This site poses a problem of mixed chemistry. A binder must cover a broad greasy surface, rich in Phe, Tyr, Met and Leu, while also coping with polar groups and charged residues of both signs around it. The target is a transcriptional regulator's effector-binding domain from Eubacteriales, and the binder is a small protein of 69 residues that lays two helices against it.

Target sequence: MSRISNIEIKQEPEHYTLTIRKTINFMKDYSDFAMQAFALTGDYLNEMNVYPISGPVVCFHNQELESLDVEMGWQIAQKIENRDIMLCNMIPTRKVVSAIDLGPYEKQDPTLMDIFEWVKENGYEPQGSIYYYYLNDTERPEAEYLTQMSMPIKQADEEYGSCGCELDPMYKRALELI

Starting binder: MERAIDAALAVVMHAYSPLLGRIAYELKEEGDDDAEEELEELRRKFAEKRESDVEMYRELKERYERERR

Structure prediction before any mutation:
Amino acid sequence: MSRISNIEIKQEPEHYTLTIRKTINFMKDYSDFAMQAFALTGDYLNEMNVYPISGPVVCFHNQELESLDVEMGWQIAQKIENRDIMLCNMIPTRKVVSAIDLGPYEKQDPTLMDIFEWVKENGYEPQGSIYYYYLNDTERPEAEYLTQMSMPIKQADEEYGSCGCELDPMYKRALELI
Amino acid sequence: MERAIDAALAVVMHAYSPLLGRIAYELKEEGDDDAEEELEELRRKFAEKRESDVEMYRELKERYERERR
């Protein structure tokens, strides 16, 4: 039930991921998609003798339950060929707000809310996606789970002249619901 | 394969919280009197599906480990 790190702005270095990204219906498809995504990407990485740098990664690119844009896979140290629906993505150097939570997954809301509040208070704009890195496996007690949350951000941009962040209203509302 | 099953388990166990918070935000934006009832029903459906999926993945993992003993 607790954040065990500072909320930090970090310059994430360039890195690769091997992922499957799909638009799905969350209630109908999420569990089956998770099995498919990790089995296919895992088999491909084993075939290529490439090991993940860490545990799995999930990115939510929106929050539309009936049309969820979600991406699942692994961070890897080297580029490999795309295969079918599996893409090797080069993630360029980027600025993120990051924090680490220790404890059961269902009790992580305070850490996520701290991130939203920090971003708002410091004048940054979310870029619309949230990344979750599962740093250890589930064979341990839930009190020992480690999850890294990373939110890509950018400086406010006067060139657009409006306060229109596509996720800004939802982040504000999420903060109120905790 | 075992790593993939564990990854799916973690991801399924996790997704409930962040998505539900975003949905609660959208429902309150609409100002619908029935929104809170719908959210509570959705919370119950999420909890049931999460528990069912978690049990399935744990059983699958145990079977996989038994076959490799």
């Amino acid at each position: 039930m607790s954040r065990i790190s500072n909320i930090e702005i970090k310059q994430e270095p360039e890195h690769y991921t091997l992922t499957i990204r799909k638009t799905i219906n969350f209630m109908k498809d999420y569990s089956d998609f998770a099995m498919q995504a990790f089995a296919l990407t895992g088999d491909y990485l084993n075939e290529m003798n490439v090991y993940p740098i860490s545990g799995p990664v999930v990115c939510f690119h929106n929050q539309e339950l009936e049309s969820l844009d979600v991406e699942m896979g692994w961070q890897i140290a080297q580029k490999i060929e795309n295969r079918d629906i599996m893409l090797c993505n080069m993630i360029p150097t980027r600025k993120v707000v990051s924090a680490i939570d220790l404890g059961p997954y269902e009790k992580q809301d305070p850490t996520l809310m701290d991130i939203f509040e920090w971003v708002k208070e410091n004048g940054y704009e979310p870029q619309g996606s949230i990344y979750y890195y599962y740093l250890n496996d589930t064979e341990r007690p839930e009190a020992e789970y480690l999850t890294q949350m990373s939110m890509p951000i950018k400086q406010a941009d006067e060139e657009y002249g409006s306060c229109g962040c596509e996720l800004d209203p939802m982040y504000k509302r999420a903060l109120e619901l905790i | 394969m075992e790593r993939a099953i564990d990854a799916a388990l973690a991801v399924v166990m996790h997704a409930y919280s962040p998505l539900l918070g975003r949905i609660a935000y959208e429902l309150k934006e609409e100002g619908d009197d029935d929104a809170e009832e719908e959210l509570e029903e959705l919370r119950r459906k999420f909890a049931e599906k999460r528990e069912s999926d978690v049990e399935m993945y744990r059983e699958l993992k145990e079977r996989y480990e038994r076959e490799r003993r």

Every verdict on binding below comes from a computed prediction of the interface, and the structures are modelled too; nothing here is measured. The template is the running best design. Each trial alters the current template, and a replacement is carried forward only when the answer says so.

Trial 1: position 22

Q: Position 22 lies on the binder's first helix. Does Arg22 to Glu help or hurt?

A: Neither, by prediction; the template stays as it was. Arg22 hydrogen-bonds to the target's Gln63 and to the backbone of Asn62, and it packs against Gln63 and Ile130. Glu22 gives up those hydrogen bonds and rests on Phe116 and Ile130 instead. The new nonpolar contact may offset the lost polar ones.

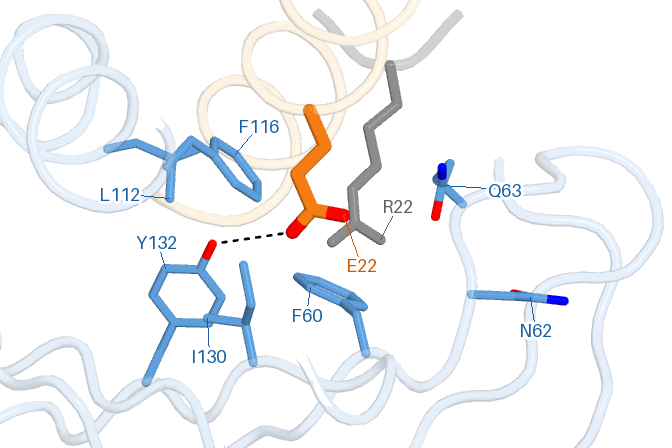
Arg22 to Glu, with the old side chain in gray, the new one in orange and target residues, including Gln63, Phe116 and Ile130, in blue. Throughout, dashed lines are the polar contacts of just the one model drawn; a bond that most other predictions lack is treated as absent in the text.

Trial 2: position 65

Q: Position 65 is near the end of the second helix. Characterise the binding outcome of Glu65 to Thr.

A: Unchanged binding, as predicted, so the template is kept. Glu65 sits near the target's Glu139, a pairing of like charges. Thr65 removes that repulsion but makes no steady contact of its own. The clash of charge was probably too weak to matter much here.

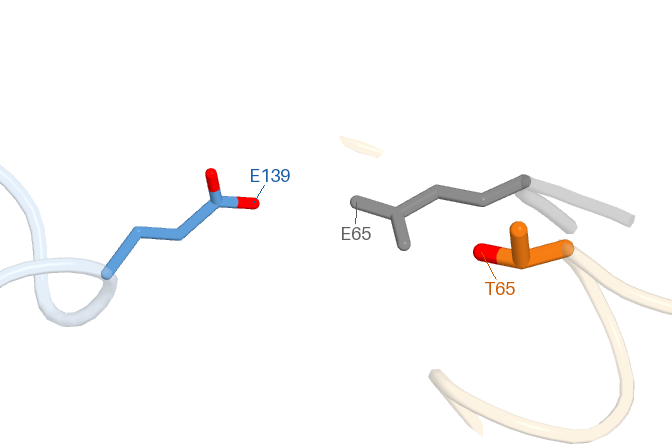
Glu65 to Thr, shown beside target residue Glu139.

Trial 3: position 26

Q: Position 26 is in the later part of the first helix. In which direction does Glu26 to Asp push binding?

A: Nowhere; predicted binding stays put, and so does the template. Glu26 has only a marginal contact with the target's Gln63, whereas the shorter Asp26 hydrogen-bonds to it. The charge is the same before and after, and one added polar contact at this spot seems to count for little.

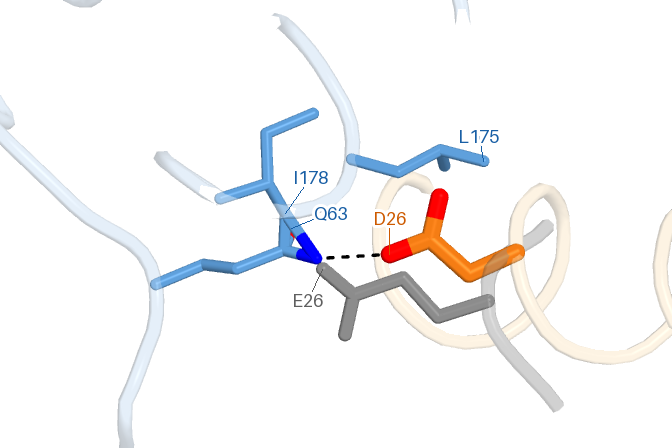
Glu26 to Asp, with the old binder laid onto the new pose and target residues Gln63, Leu175 and Ile178 drawn.

Trial 4: position 29

Q: Position 29 is close to the end of the first helix. Would you expect Glu29 to Met to help this binder engage the target?

A: No, engagement seems unaffected in the prediction, and the template does not change. Neither Glu29 nor Met29 holds a steady contact with the target. A greasy side chain can add little where it has no surface to cover, which fits the flat result.

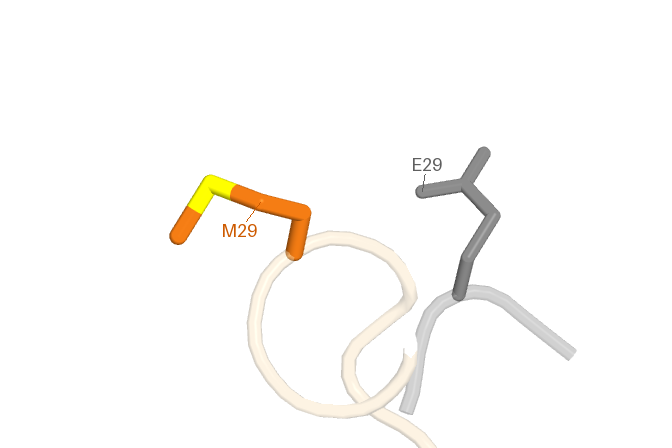
Glu29 to Met, with the old binder laid onto the new pose and no target residue close enough to be drawn.

Trial 5: position 45

Q: Position 45 is on the second helix. Is binding lost with Lys45 to Met?

A: No, it is preserved, according to the model, and the template carries on unaltered. Lys45 packs against the target's Met27; Met45 touches the same residue only lightly. Swapping a charged chain for a nonpolar one therefore brings no firmer grip on Met27, and the position appears tolerant.

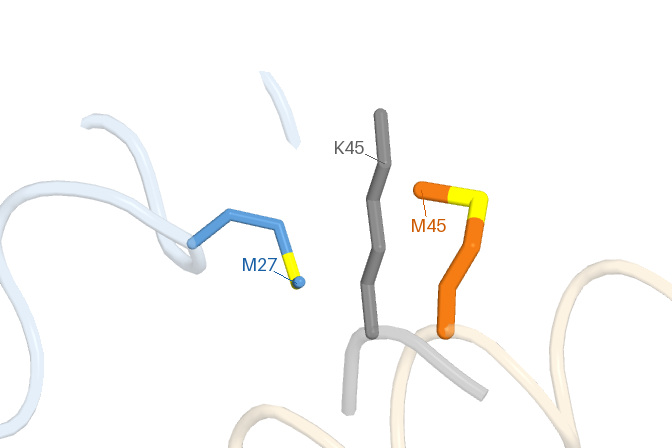
Lys45 to Met, shown beside target residue Met27.

Trial 6: position 14

Q: Position 14 is midway along the first helix. Does His14 to Phe help or hurt?

A: Hurts, by prediction; the template keeps His14. That histidine packs among the target's Tyr105, Tyr132 and Tyr134 and hydrogen-bonds to Gln108 and Tyr134. Phe14 still stacks its bulk on Tyr105 and Tyr134 but loses contact with Tyr132 and both hydrogen bonds. Phe's side chain cannot hydrogen-bond in this way, a likely part of the cost.

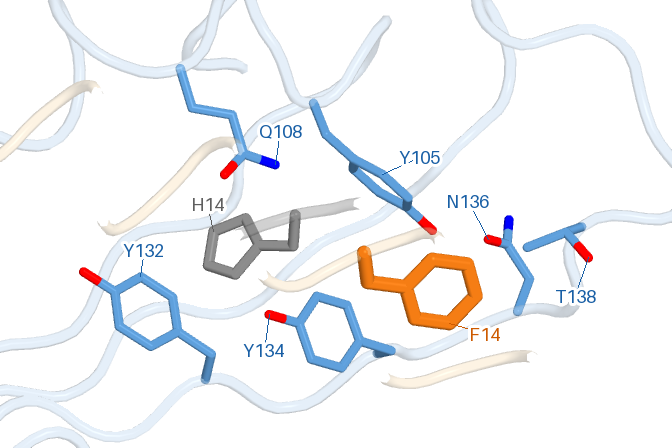
His14 to Phe, with target residues including Tyr105, Gln108, Tyr132 and Tyr134 drawn.

Trial 7: position 13

Q: Position 13 is the neighbour of His14 on the first helix. Characterise the binding outcome of Met13 to Lys.

A: Unchanged binding, on the computed evidence, so the template remains. Met13 packs against the target's Tyr105 and Tyr145. Lys13 keeps Tyr105, hydrogen-bonds to Tyr145 and forms a salt bridge with Glu142. Elsewhere, the binder's Asp6 loses its side-chain hydrogen bond to Thr138. Gains and losses may roughly cancel.

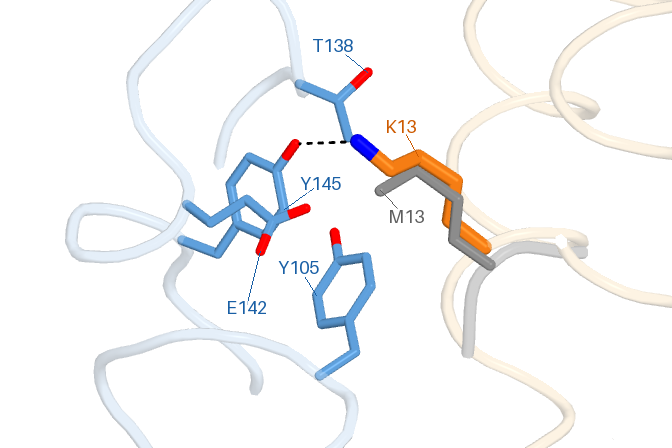
Met13 to Lys, with target residues Tyr105, Thr138, Glu142 and Tyr145 drawn.

Trial 8: position 25

Q: Position 25 is on the later half of the first helix. In which direction does Tyr25 to Phe push binding?

A: Nowhere; the prediction holds level and the template is retained. Tyr25 has no steady contact in this template, while Phe25 packs against the target's Phe116, Glu117 and Lys120. Two of those three neighbours are charged, so the extra contact may be worth less to a purely nonpolar ring than its extent suggests.

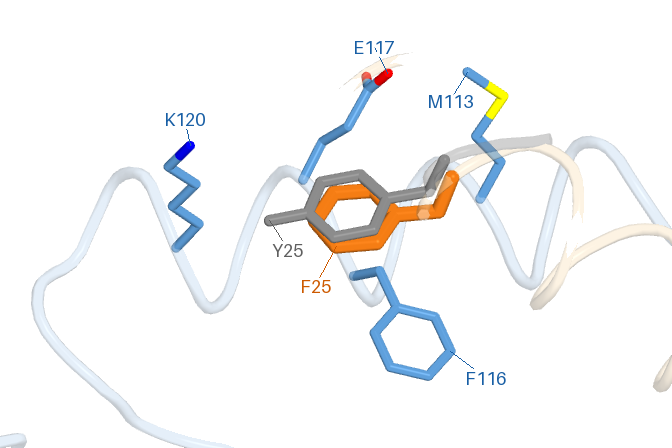
Tyr25 to Phe, with the old binder laid onto the new pose and target residues Met113, Phe116, Glu117 and Lys120 drawn.

Trial 9: position 10

Q: Position 10 is on the first helix, where the template has a small alanine. Would you expect Ala10 to Lys to help this binder engage the target?

A: No, engagement seems unaffected in the model, and Ala10 stays in the template. Ala10 packs against the target's Tyr105. Lys10 leaves it and reaches Pro56, Tyr134, Asp137 and Thr138. More contacts do not yield a better prediction here, perhaps because a charged chain gains little beside the nonpolar part of this surface.

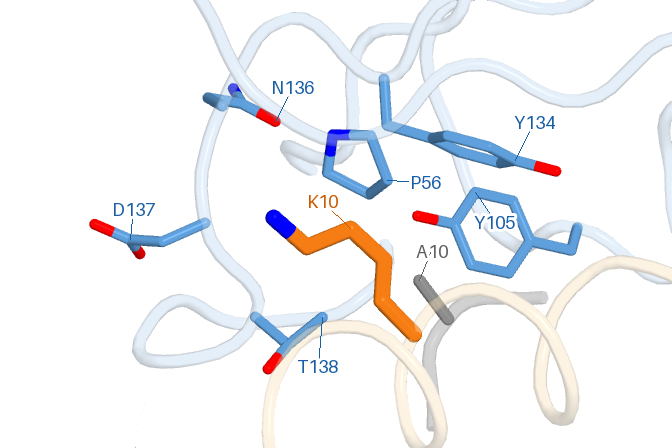
Ala10 to Lys, with target residues including Pro56, Tyr105, Tyr134, Asp137 and Thr138 drawn.

Trial 10: position 10 again

Q: The same alanine is now exchanged for a small polar residue. Is binding lost with Ala10 to Thr?

A: No, it's gained, by prediction, and Thr10 enters the template. Thr10 keeps the contact with the target's Tyr105 and adds Tyr134 and Thr138. It does so even though the binder's Asp6 loses its hydrogen bond to Thr138. A modest, uncharged side chain seems to suit this spot, adding contact without bringing in a charge as Lys10 did.

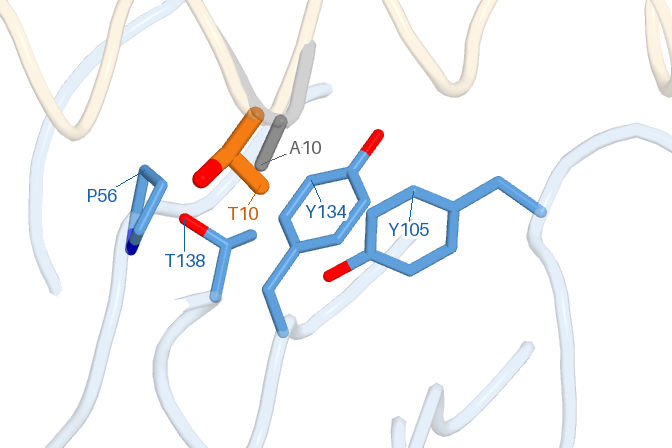
Ala10 to Thr, with target residues Pro56, Tyr105, Tyr134 and Thr138 drawn.

Trial 11: position 46

Q: Position 46 is on the second helix. Does Phe46 to Tyr help or hurt?

A: Hurts, the prediction says; the template keeps Phe46. The phenylalanine packs against the target's Phe26, Met27 and Leu65, whereas Tyr46 retains only Phe26. Thr10 also loses its contact with Thr138, and Asp6 comes near the like-charged Asp137. The added hydroxyl is probably a poor match for so greasy a set of neighbours.

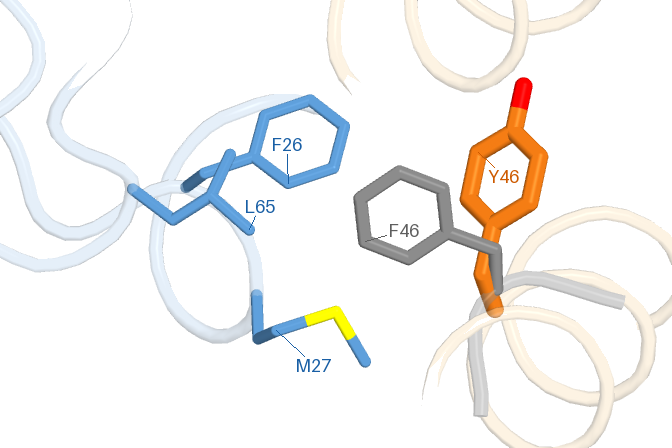
Phe46 to Tyr, with target residues Phe26, Met27 and Leu65 drawn.

Trial 12: position 17

Q: Position 17 is on the first helix, a few residues beyond His14. Characterise the binding outcome of Ser17 to Tyr.

A: Improved binding, as modelled, so Tyr17 joins Thr10 in the template. Ser17 hydrogen-bonds to Asp109 and to the backbone of Gln108. Tyr17 gives these up and packs against Tyr105 and Glu106 of the target, while the binder's Arg50 loses its salt bridge with Glu106. The larger aromatic surface, set against Tyr105, plausibly outweighs the lost polar contacts.

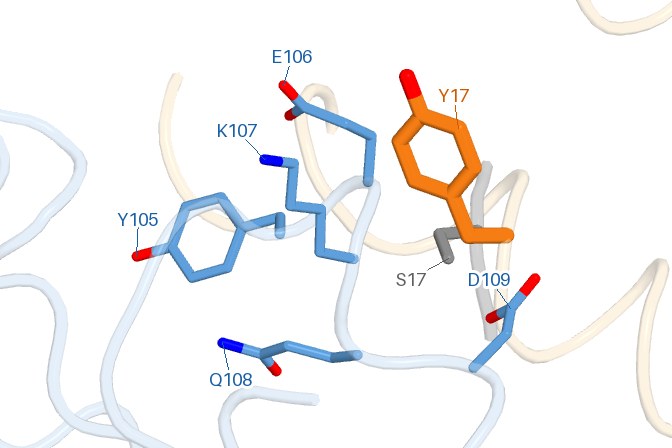
Ser17 to Tyr, with target residues including Tyr105, Glu106, Gln108 and Asp109 drawn.

Trial 13: position 12

Q: Position 12 is on the first helix, next to Val11. In which direction does Val12 to Met push binding?

A: Downward, by prediction; Val12 stays in the template. Both side chains pack against the target's Tyr30 and Ser31, so the direct contacts do not explain the decline. Nearby, Val11 loses its contact with Pro56. The longer methionine may fit less comfortably, but that is only a tentative reading.

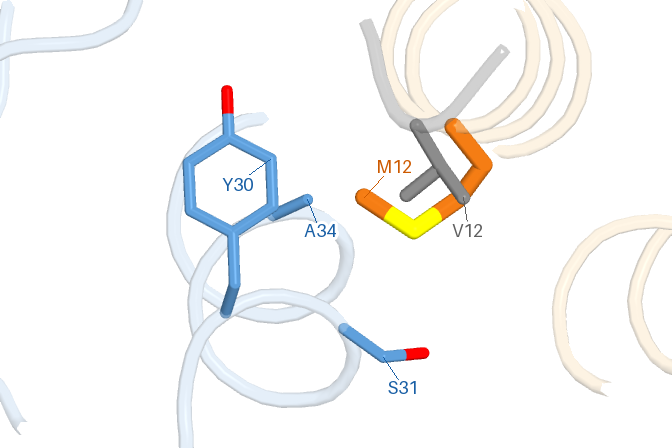
Val12 to Met, with target residues Tyr30, Ser31 and Ala34 drawn.

Trial 14: position 7

Q: Position 7 is an alanine early in the first helix. Would you expect Ala7 to Asp to help this binder engage the target?

A: No, it should hinder engagement, and by a large margin in the prediction. The template keeps Ala7, which packs against the target's Phe38, Pro56 and Trp74. With Asp7 the whole pose shifts: those contacts vanish, and Asp7 hydrogen-bonds to Thr138, through its side chain and its backbone neighbourhood alike, while lying against Asp137. A charged group is likely ill suited to the nonpolar setting that alanine occupies.

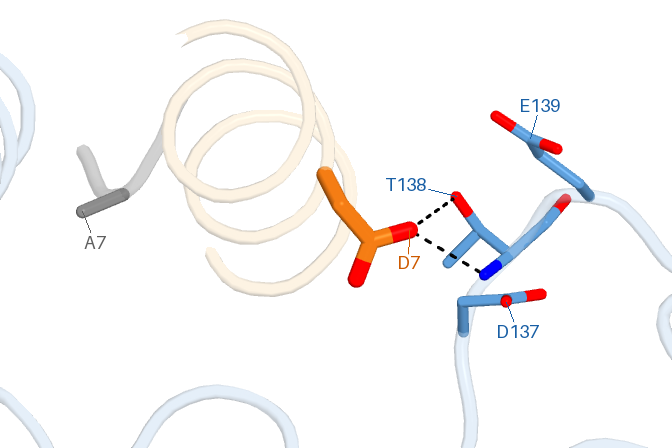
Ala7 to Asp, with the old binder laid onto the new pose and target residues Asp137, Thr138 and Glu139 drawn.

Trial 15: position 22 again

Q: Position 22 returns, now in a template carrying Thr10 and Tyr17. Is binding lost with Arg22 to Met?

A: No, it's gained, the prediction indicates, and Met22 is carried forward. In this template Arg22 packs against the target's Gln63 and Phe116. Met22 keeps Phe116 and exchanges Gln63 for Ile130. An uncharged, flexible nonpolar chain matches those two residues well, which may be why it does better than Arg22; Glu22 reached the same pair earlier, but with a charge, and brought no gain.

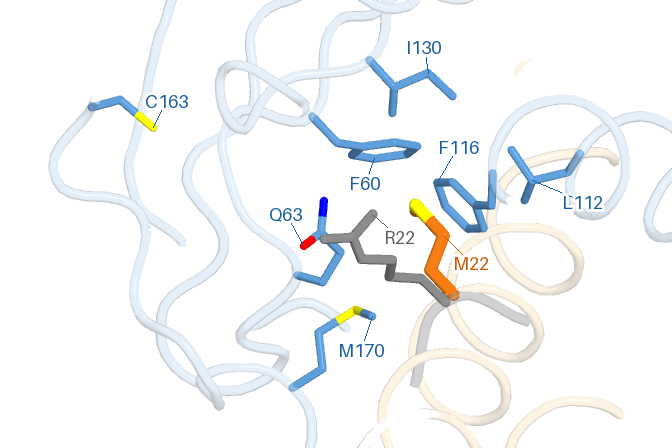
Arg22 to Met, with target residues including Gln63, Phe116 and Ile130 drawn.

The overall best

The best design is the last template, which combines Ala10 to Thr, Ser17 to Tyr and Arg22 to Met. It is predicted to bind far better than the starting binder, and its modelled interface is a confident one.

Final binder: MERAIDAALTVVMHAYYPLLGMIAYELKEEGDDDAEEELEELRRKFAEKRESDVEMYRELKERYERERR

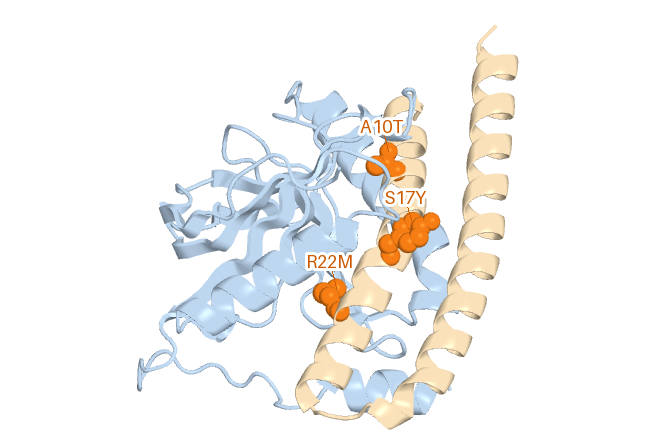
The whole final complex, with the target in pale blue, the binder in pale orange and the side chains that differ from the start as orange spheres.

What this target wants from a binder

The predictions favor a first helix that carries most of the interface. Its centre is nonpolar: Val11 sits among the target's Tyr30, Phe38, Pro56, Val58, Met72 and Tyr134, and Leu19 meets Phe26, Phe60, Leu65 and Leu68. Keep position 7 small and uncharged, as aspartate there is the costliest replacement tried. Keep valine at 12, though the reason is unclear.

Position 14 favors histidine, which combines aromatic packing with hydrogen bonds to Gln108 and Tyr134. Position 10 favors threonine over alanine, while lysine brings no gain. Position 17 favors a broad aromatic side chain near Tyr105, and position 22 favors methionine against Phe116 and Ile130. On the second helix, position 46 favors phenylalanine, without a hydroxyl, against Phe26, Met27 and Leu65.

Other positions are forgiving: the single replacements tried at 13, 25, 26, 29, 45 and 65 leave the prediction about level. Avoid placing charge in the greasy centre, avoid trading away the hydrogen bonds of His14, and do not judge a replacement by its number of contacts alone.